The binder covered a surface of a tRNA-binding domain-containing protein where a lysine-bearing loop lay beside strands carrying arginines and small hydrophobic residues.

Target: MEHVNPEPATIDAFMSFDIRVGKITKAEKNEKAIKPAYKLYIDFGSDIGEKQSSAQICQNYTEEQLVGKQILAVVNFPPRRVAGFKSEVLVLAAVCGDQGTVLIQPERDVNLGTRML

Starting nanobody: QVQLVESGGGSVQAGGSLRLSCAASGNTGILGDMGWFRQGPGKEREGVASIELKSGTPYYTDSVKGRFTISQDNAKNTIYLQMNSLKPEDTAMYFCAGEKPREIPFQPSEEYDYWGRGTQVTVSS

Predicted structure:
């Protein structure tokens, strides 16, 4: 993997990302996608509500394993369409090469909609 | 900018084969993935196959696995779709598409950024 040297970040840039805790309430395969992906439905609490995300995490997770998991997601990107599915948030994960893509969770359960800083 | 030009479409009997080509030109170094999509009569456009240009890793939808093969020739900035055991339901306009690279592997597959004009494939029974 080629080495990358990003520019130094600023606190203002970091604070511009709205990262929230949500809980996956439903997961199903996106049958229209060429690369294996789940359609995720995520509850971010009463203020933010339910949001959808497309995520390429099929290597490590079954649908049953995903439902009920708390996750972190960036909620303030413009929506995108992924093989016809509206993807509203970017779910965070560790990208581990041989270990695949591993979701990031709070160390313990917290209120939905809690902001990560 | 990037231009994509498909070729190799045509008419063939069921069970036959065709090979599609897509030549990329312009600022092709910005592409991470390329792929093939198709749109049949009265149907929505659907994905067929894609290839990660850096690794050469191919992906296929279930409807074409075992029958179609995507490949690349990096020296020519060209991808190919070898279509074997063609069926009437494969009849469609086939589009080549290109996507800018993603750094995060789990990031959703986006709508492709660059599209060709398409090449018609017709499979008669």
């Amino acid at each position: 993997m080629e080495h990358v040297n990003p520019e130094p970040a600023t606190i203002d840039a970091f604070m511009s990302f709205d990262i929230r805790v949500g809980k996956i309430t439903k997961a199903e395969k996106n049958e229209k996608a060429i690369k294996p992906a789940y359609k995720l439905y995520i509850d971010f609490g009463s203020d933010i509500g339910e949001k959808q995300s497309s995520a390429q995490i099929c290597q490590n997770y079954t649908e049953e394993q995903l439902v009920g998991k708390q996750i972190l997601a960036v909620v303030n990107f413009p929506p995108r369409r992924v093989a016809g599915f509206k993807s509203e948030v970017l779910v965070l994960a560790a990208v581990c090469g041989d270990q695949g893509t591993v979701l990031i969770q709070p160390e313990r359960d917290v209120n939905l909609g809690t902001r990560m800083l | 900018q990037v231009q994509l030009v498909e070729s190799g479409g045509g008419s063939v009997q069921a069970g036959g084969s065709l090979r599609l080509s897509c030549a990329a030109s312009g600022n092709t170094g910005i592409l991470g993935d390329m792929g093939w999509f198709r749109q049949g009569p009265g149907k929505e456009r659907e994905g067929v196959a894609s290839i990660e240009l850096k690794s050469g890793t191919p992906y296929y939808t279930d409807s074409v696995k075992g029958r179609f093969t995507i490949s690349q020739d990096n020296a020519k900035n060209t991808i190919y779709l070898q279509m074997n055991s063609l069926k009437p339901e494969d009849t469609a306009m086939y589009f080549c598409a290109g996507e800018k690279p993603r750094e995060i592997p789990f990031q959703p597959s986006e709508e492709y950024d660059y599209w060709g004009r398409g090449t018609q494939v017709t499979v008669s029974s």

All structures and outcomes here came from computational prediction, and none was confirmed by experiment. Numbering ran sequentially along each chain, not by an antibody scheme.

At the start, binder D33 (CDR1) and E52 (CDR2) formed salt bridges with target K35, against which binder Y59 also lay. Binder F37, S50 and T61 surrounded target I34, and framework E44 paired with target K32. In CDR3, F106 rested on target A93, V95 and T101 and made a backbone hydrogen bond with target Q56. Binder Q107, P108 and E111 touched target L90, V82 and R81, respectively. Each variant was compared with the parent sequence, the best design so far.

## Variant 1

E52Y, P108V and E110Y together decreased predicted affinity. Binder E52 had paired with target K35 and P108 had rested on target V82, while E110 had no steady partner. Tyrosine could not supply a salt bridge, a possible cause, but the variant could not be placed reliably.

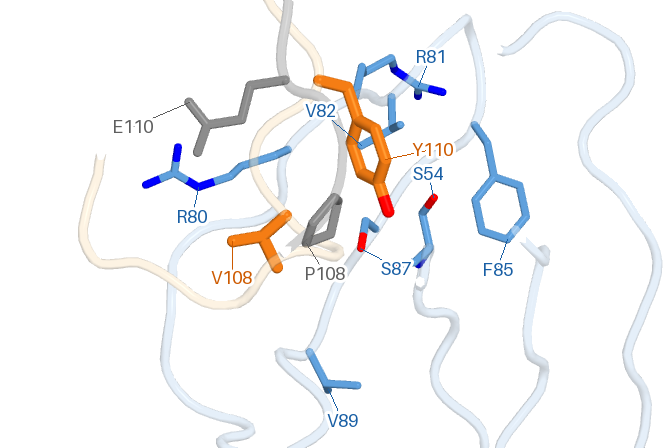
E110Y and P108V near target R80, R81 and V82, overlaid on the parent's pose, with old side chains gray, new ones orange and target residues blue. Only one of the repeated predictions is pictured each time, with dashes for its possible hydrogen bonds; the discussion ignores those that don't recur across predictions.

## Variant 2

Y59F and S109T left predicted affinity about the same, and neither was kept. Binder F59 lay against target K35 as tyrosine had, suggesting that the hydroxyl was dispensable. In CDR3, T109 contacted target R80, which serine had not, but binder R102 also approached that like charge.

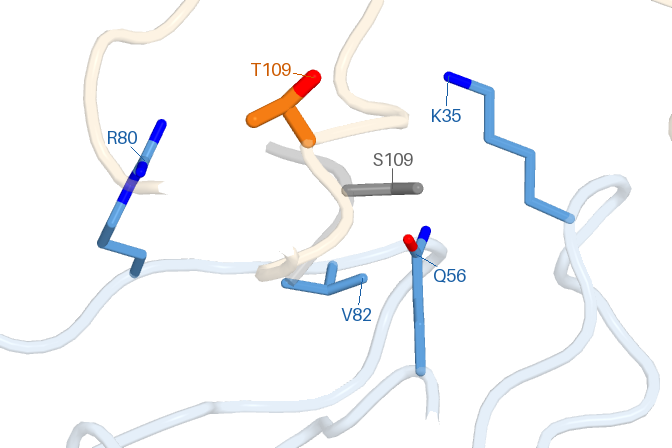
S109T with target K35, Q56, R80 and V82.

## Variant 3

D33L with I104S gave a poorer predicted binder. Leucine removed a charge that had paired with target K35, and serine replaced a CDR3 isoleucine that had no consistent contact. With no reliable pose, the cause remained open.

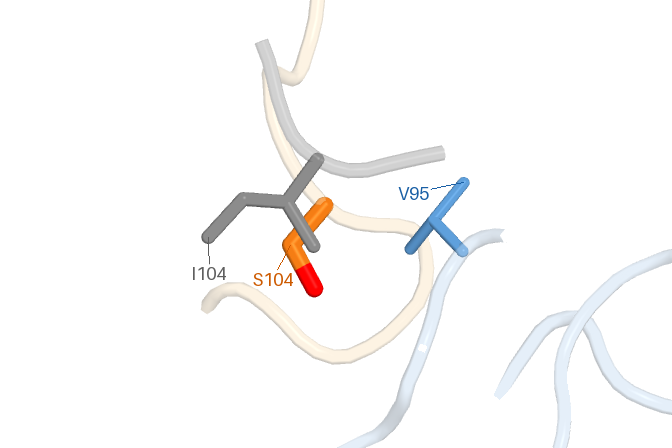
I104S beside target V95.

## Variant 4

P105A and F106I came out level with the parent sequence and were not retained. Binder A105 grazed target V95, while I106 gave up the ring's packing and the bond to target Q56, only brushing L90 and V91. A new salt bridge from binder E111 to target R80, and contact between binder Y59 and target P36, may have compensated.

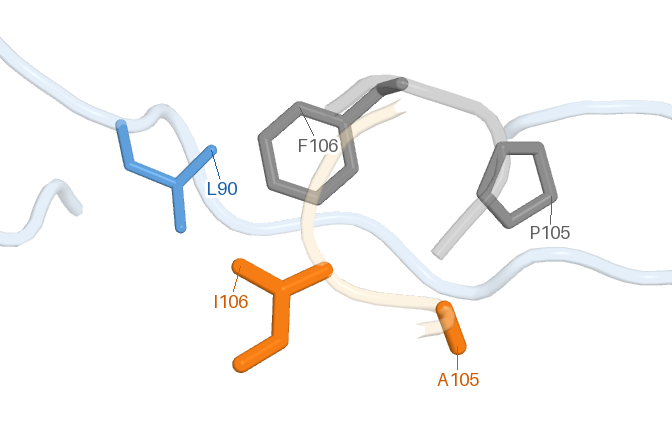
F106I and P105A near target L90, with the old binder overlaid on the new pose.

## Variant 5

Predicted affinity hardly moved with D33T and P108E, so the parent sequence stayed. Binder position 33 lost its salt bridge to target K35, but position 108, previously on target V82, formed one with the same lysine. One acid may have stood in for another.

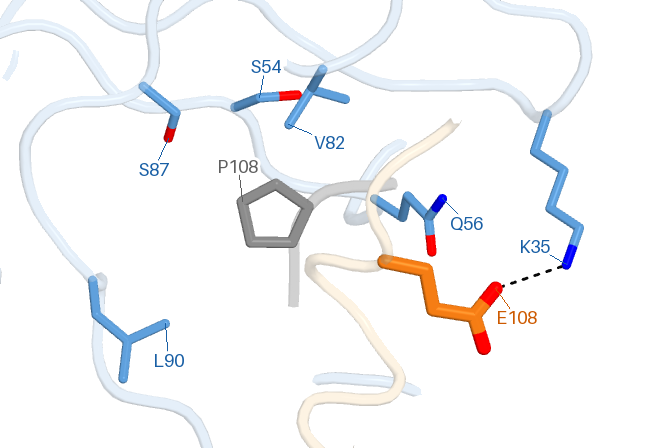
P108E with target K35, Q56 and V82.

## Variant 6

S50D, Q107E and S109N increased predicted affinity greatly, and all three entered the parent sequence. Binder E107 kept glutamine's contact with target L90 and added packing and a salt bridge with target R80. Binder D50 stayed on target I34, and N109, like serine, made only glancing contact.

Elsewhere, binder R102 and F106 engaged target Q56 more closely and Y59 reached target P36, while the E44 salt bridge disappeared. The new charge pair was chemically sensible, but no single mutation could be credited.

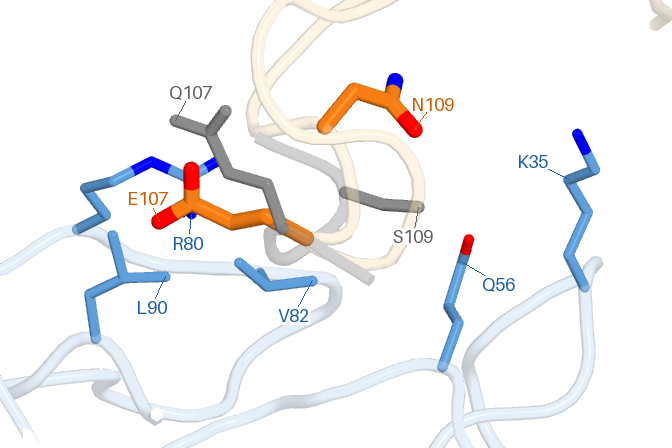
Q107E and S109N with target R80, V82 and L90.

## Variant 7

D50R, Y59D and P105H came out far behind in the prediction. In the parent, these binder positions had contacted target I34, the I34–P36 stretch and V95, respectively. No dependable pose emerged, although an arginine near the lysine-bearing loop and the loss of an aromatic ring were both plausible liabilities.

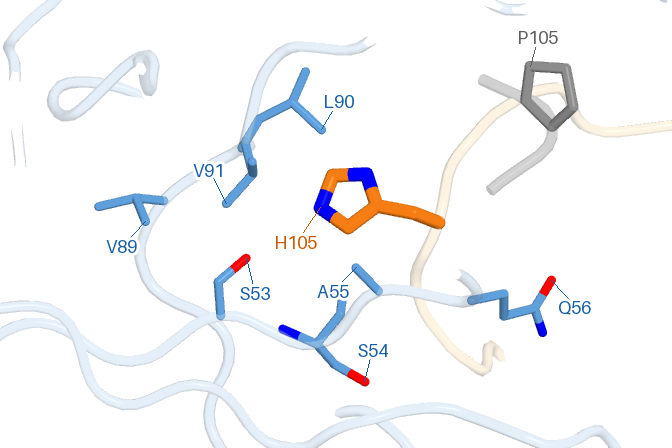
P105H near target A55, Q56 and L90, overlaid on the parent's pose.

## Variant 8

Y59D, P101F and E110Y were expected to reduce affinity sharply. Binder P101 had no steady partner, whereas E110 had lain against target R80 and R81. The pose was again uncertain. Y59D had now appeared in two large losses, hinting that a short acid could not replace a ring spread across target I34, K35 and P36.

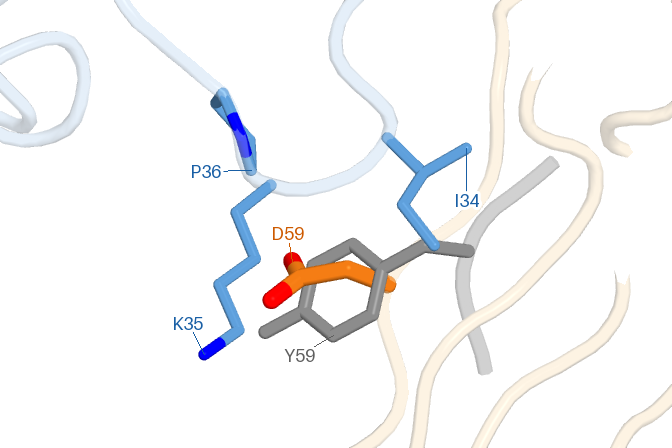
Y59D with target I34, K35 and P36.

## Variant 9

E52Q with P108T made a much poorer predicted binder. Glutamine kept roughly the size of binder E52 but lost its charge and its hold on target K35. Binder P108 had fitted against target S54, A55, Q56 and V82, with a backbone hydrogen bond to R80; threonine retained only Q56. Binder E110 moved from target R80 toward A33–K35, suggesting that CDR3 had shifted.

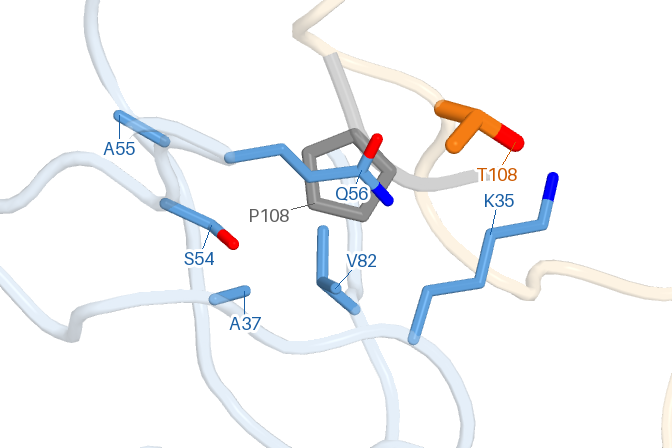
P108T with target S54, A55, Q56 and V82.

## Variant 10

E103L and F106Y were expected to enhance affinity, and both were carried forward. Binder position 103 had no steady contact before or after. Y106 preserved phenylalanine's packing on target Q56, L90, V91, A93, V95 and T101, and added hydrogen bonds to the backbone of V91 and A93. A hydroxyl meeting backbone polar groups in a largely hydrophobic pocket was the likelier explanation, although an indirect effect of E103L remained possible.

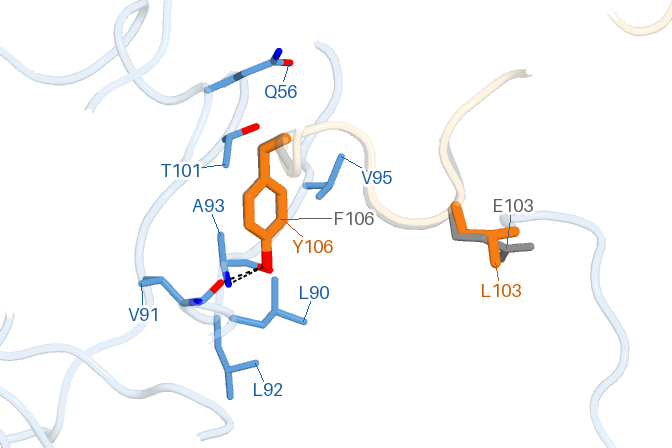
F106Y and E103L with target Q56, V91, A93 and V95.

## Variant 11

Predicted affinity fell steeply with I104N, Y106F and E110T. Binder I104 had rested on target L90, which the polar asparagine only skimmed. F106 still packed in the pocket but lost the hydrogen bonds to target Q56, V91 and A93. Binder position 110 moved from target R81 to V82 and A83. The result was consistent with a useful hydroxyl at 106, without isolating it.

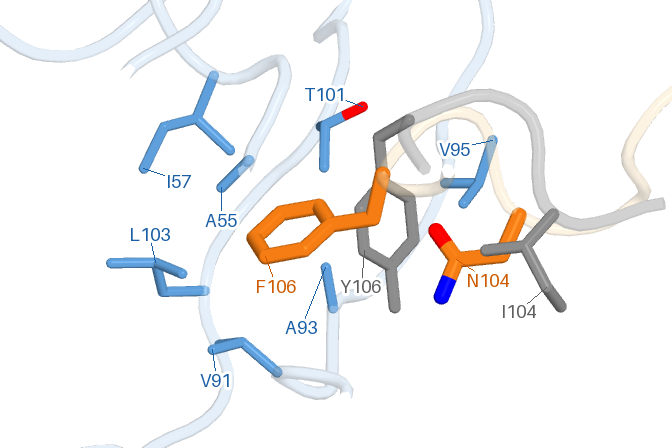
Y106F and I104N with target A55, V91, A93 and V95.

## Variant 12

D50S and Y106T finished far behind the parent sequence in the prediction. Binder position 50 contacted target I34 either way. T106 still hydrogen-bonded to the backbone of target V91, but packed only on that residue and A55, and binder E107 lost its salt bridge with target R80. A hydroxyl on so short a side chain probably could not replace tyrosine's reach.

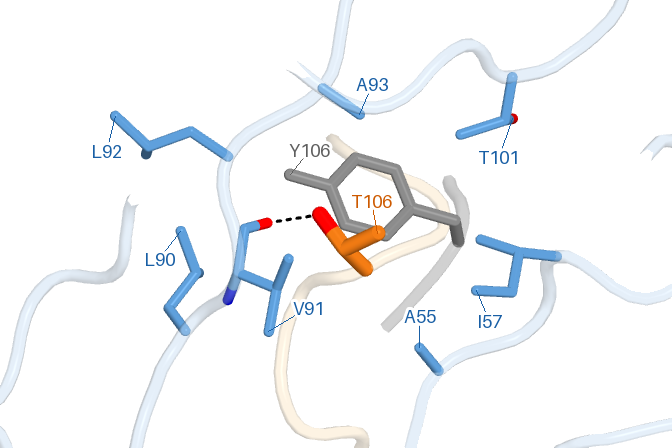
Y106T with target A55, V91, A93 and T101.

## Variant 13

E52P, Y59K and L103I caused a large decrease in predicted affinity. Proline abolished the salt bridge from binder position 52 to target K35. Binder K59 still touched target I34 and P36 but no longer K35, perhaps through charge repulsion. Position 103 remained without a steady partner, and a new bridge from binder E99 to target K35 evidently did not make up the loss.

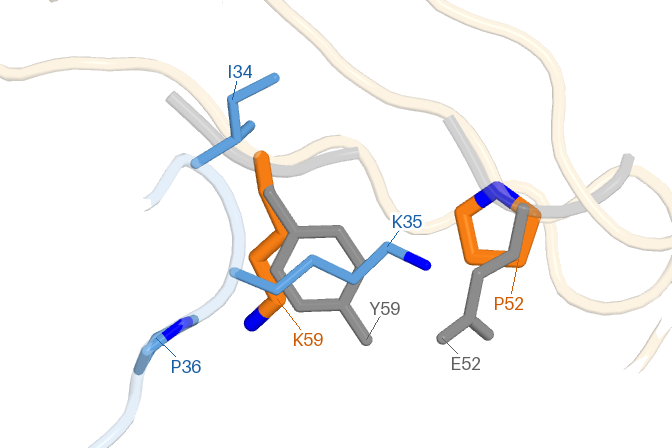
Y59K and E52P with target I34, K35 and P36.

## Variant 14

D50S, E107Q and N109S produced a better predicted binder and became the parent sequence. Binder Q107 lost the salt bridge but still lay against target R80 and L90. Contacts at positions 50 and 109 were unchanged, and binder E110 gained a hydrogen bond to the backbone of target R81.

These mutations exactly reversed variant 6. The same set had thus helped before L103 and Y106 arrived, yet was better removed afterward, which the contacts did not clearly explain. The tolerance of D50S here also pointed to Y106T as the likelier problem in variant 12.

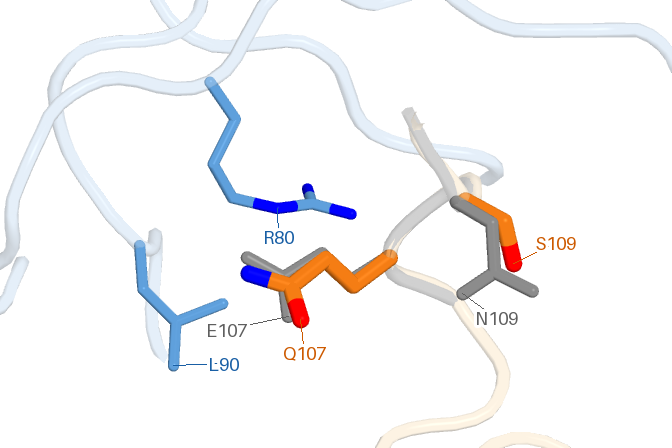
E107Q and N109S with target R80 and L90.

## Variant 15

Y59W and P105G were expected to reduce affinity substantially. Binder W59 kept target K35 and P36 but lost I34, and G105 gave up proline's contact with target V95. Binder R102 and Y106 also lost contacts with target Q56. The larger ring may have fitted poorly, or glycine may have loosened CDR3.

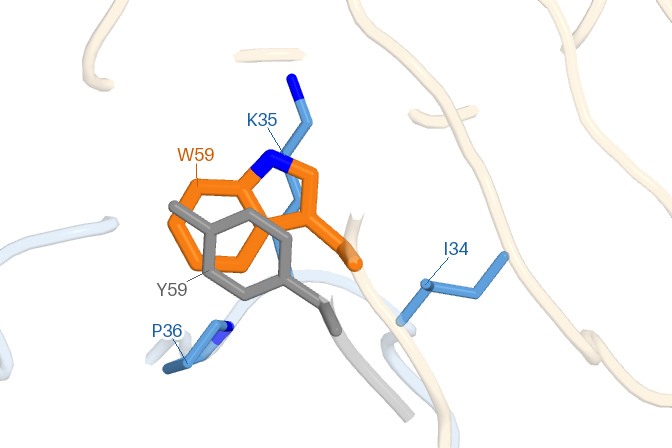
Y59W with target I34, K35 and P36.

## What the predictions favored

Variant 14 was the best overall. It had a confidently modelled interface and was a far better predicted binder than the start, although it differed only by E103L and F106Y.

Final nanobody: QVQLVESGGGSVQAGGSLRLSCAASGNTGILGDMGWFRQGPGKEREGVASIELKSGTPYYTDSVKGRFTISQDNAKNTIYLQMNSLKPEDTAMYFCAGEKPRLIPYQPSEEYDYWGRGTQVTVSS

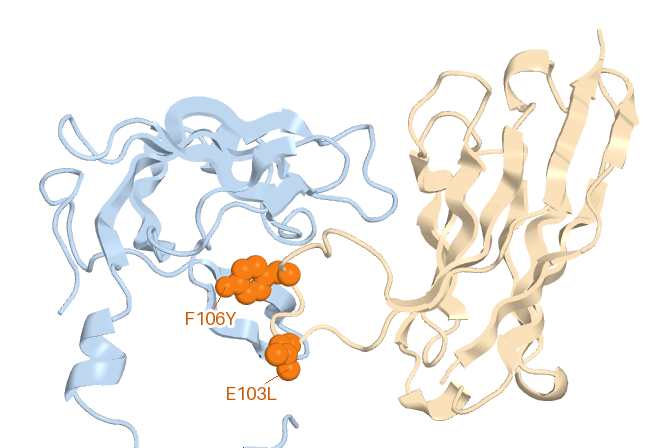
The final complex, with the target pale blue, the binder pale orange and side chains that differ from the start as orange spheres.

The predictions favored tyrosine at binder position 106, combining a ring that packed among target L90, V91, A93 and V95 with hydrogen bonds to the target backbone. Around it, the best design kept hydrophobic I104 on target L90, P105 on V95, P108 against S54, Q56 and V82, and acidic E110 beside R80 and R81. Binder position 107 accepted glutamine or glutamate, so a salt bridge to target R80 appeared optional.

At the target's I34–P36 loop, the predictions favored acids around K35, especially binder E52, whose every replacement accompanied a loss. Binder position 59 suited a tyrosine-sized ring, with phenylalanine tolerated in the starting background.

The changes to avoid were removing the charge at 52, placing a charged residue or tryptophan at 59, making 104 polar, and replacing Y106 with phenylalanine or threonine. Because every variant combined mutations, each of these preferences remained an inference.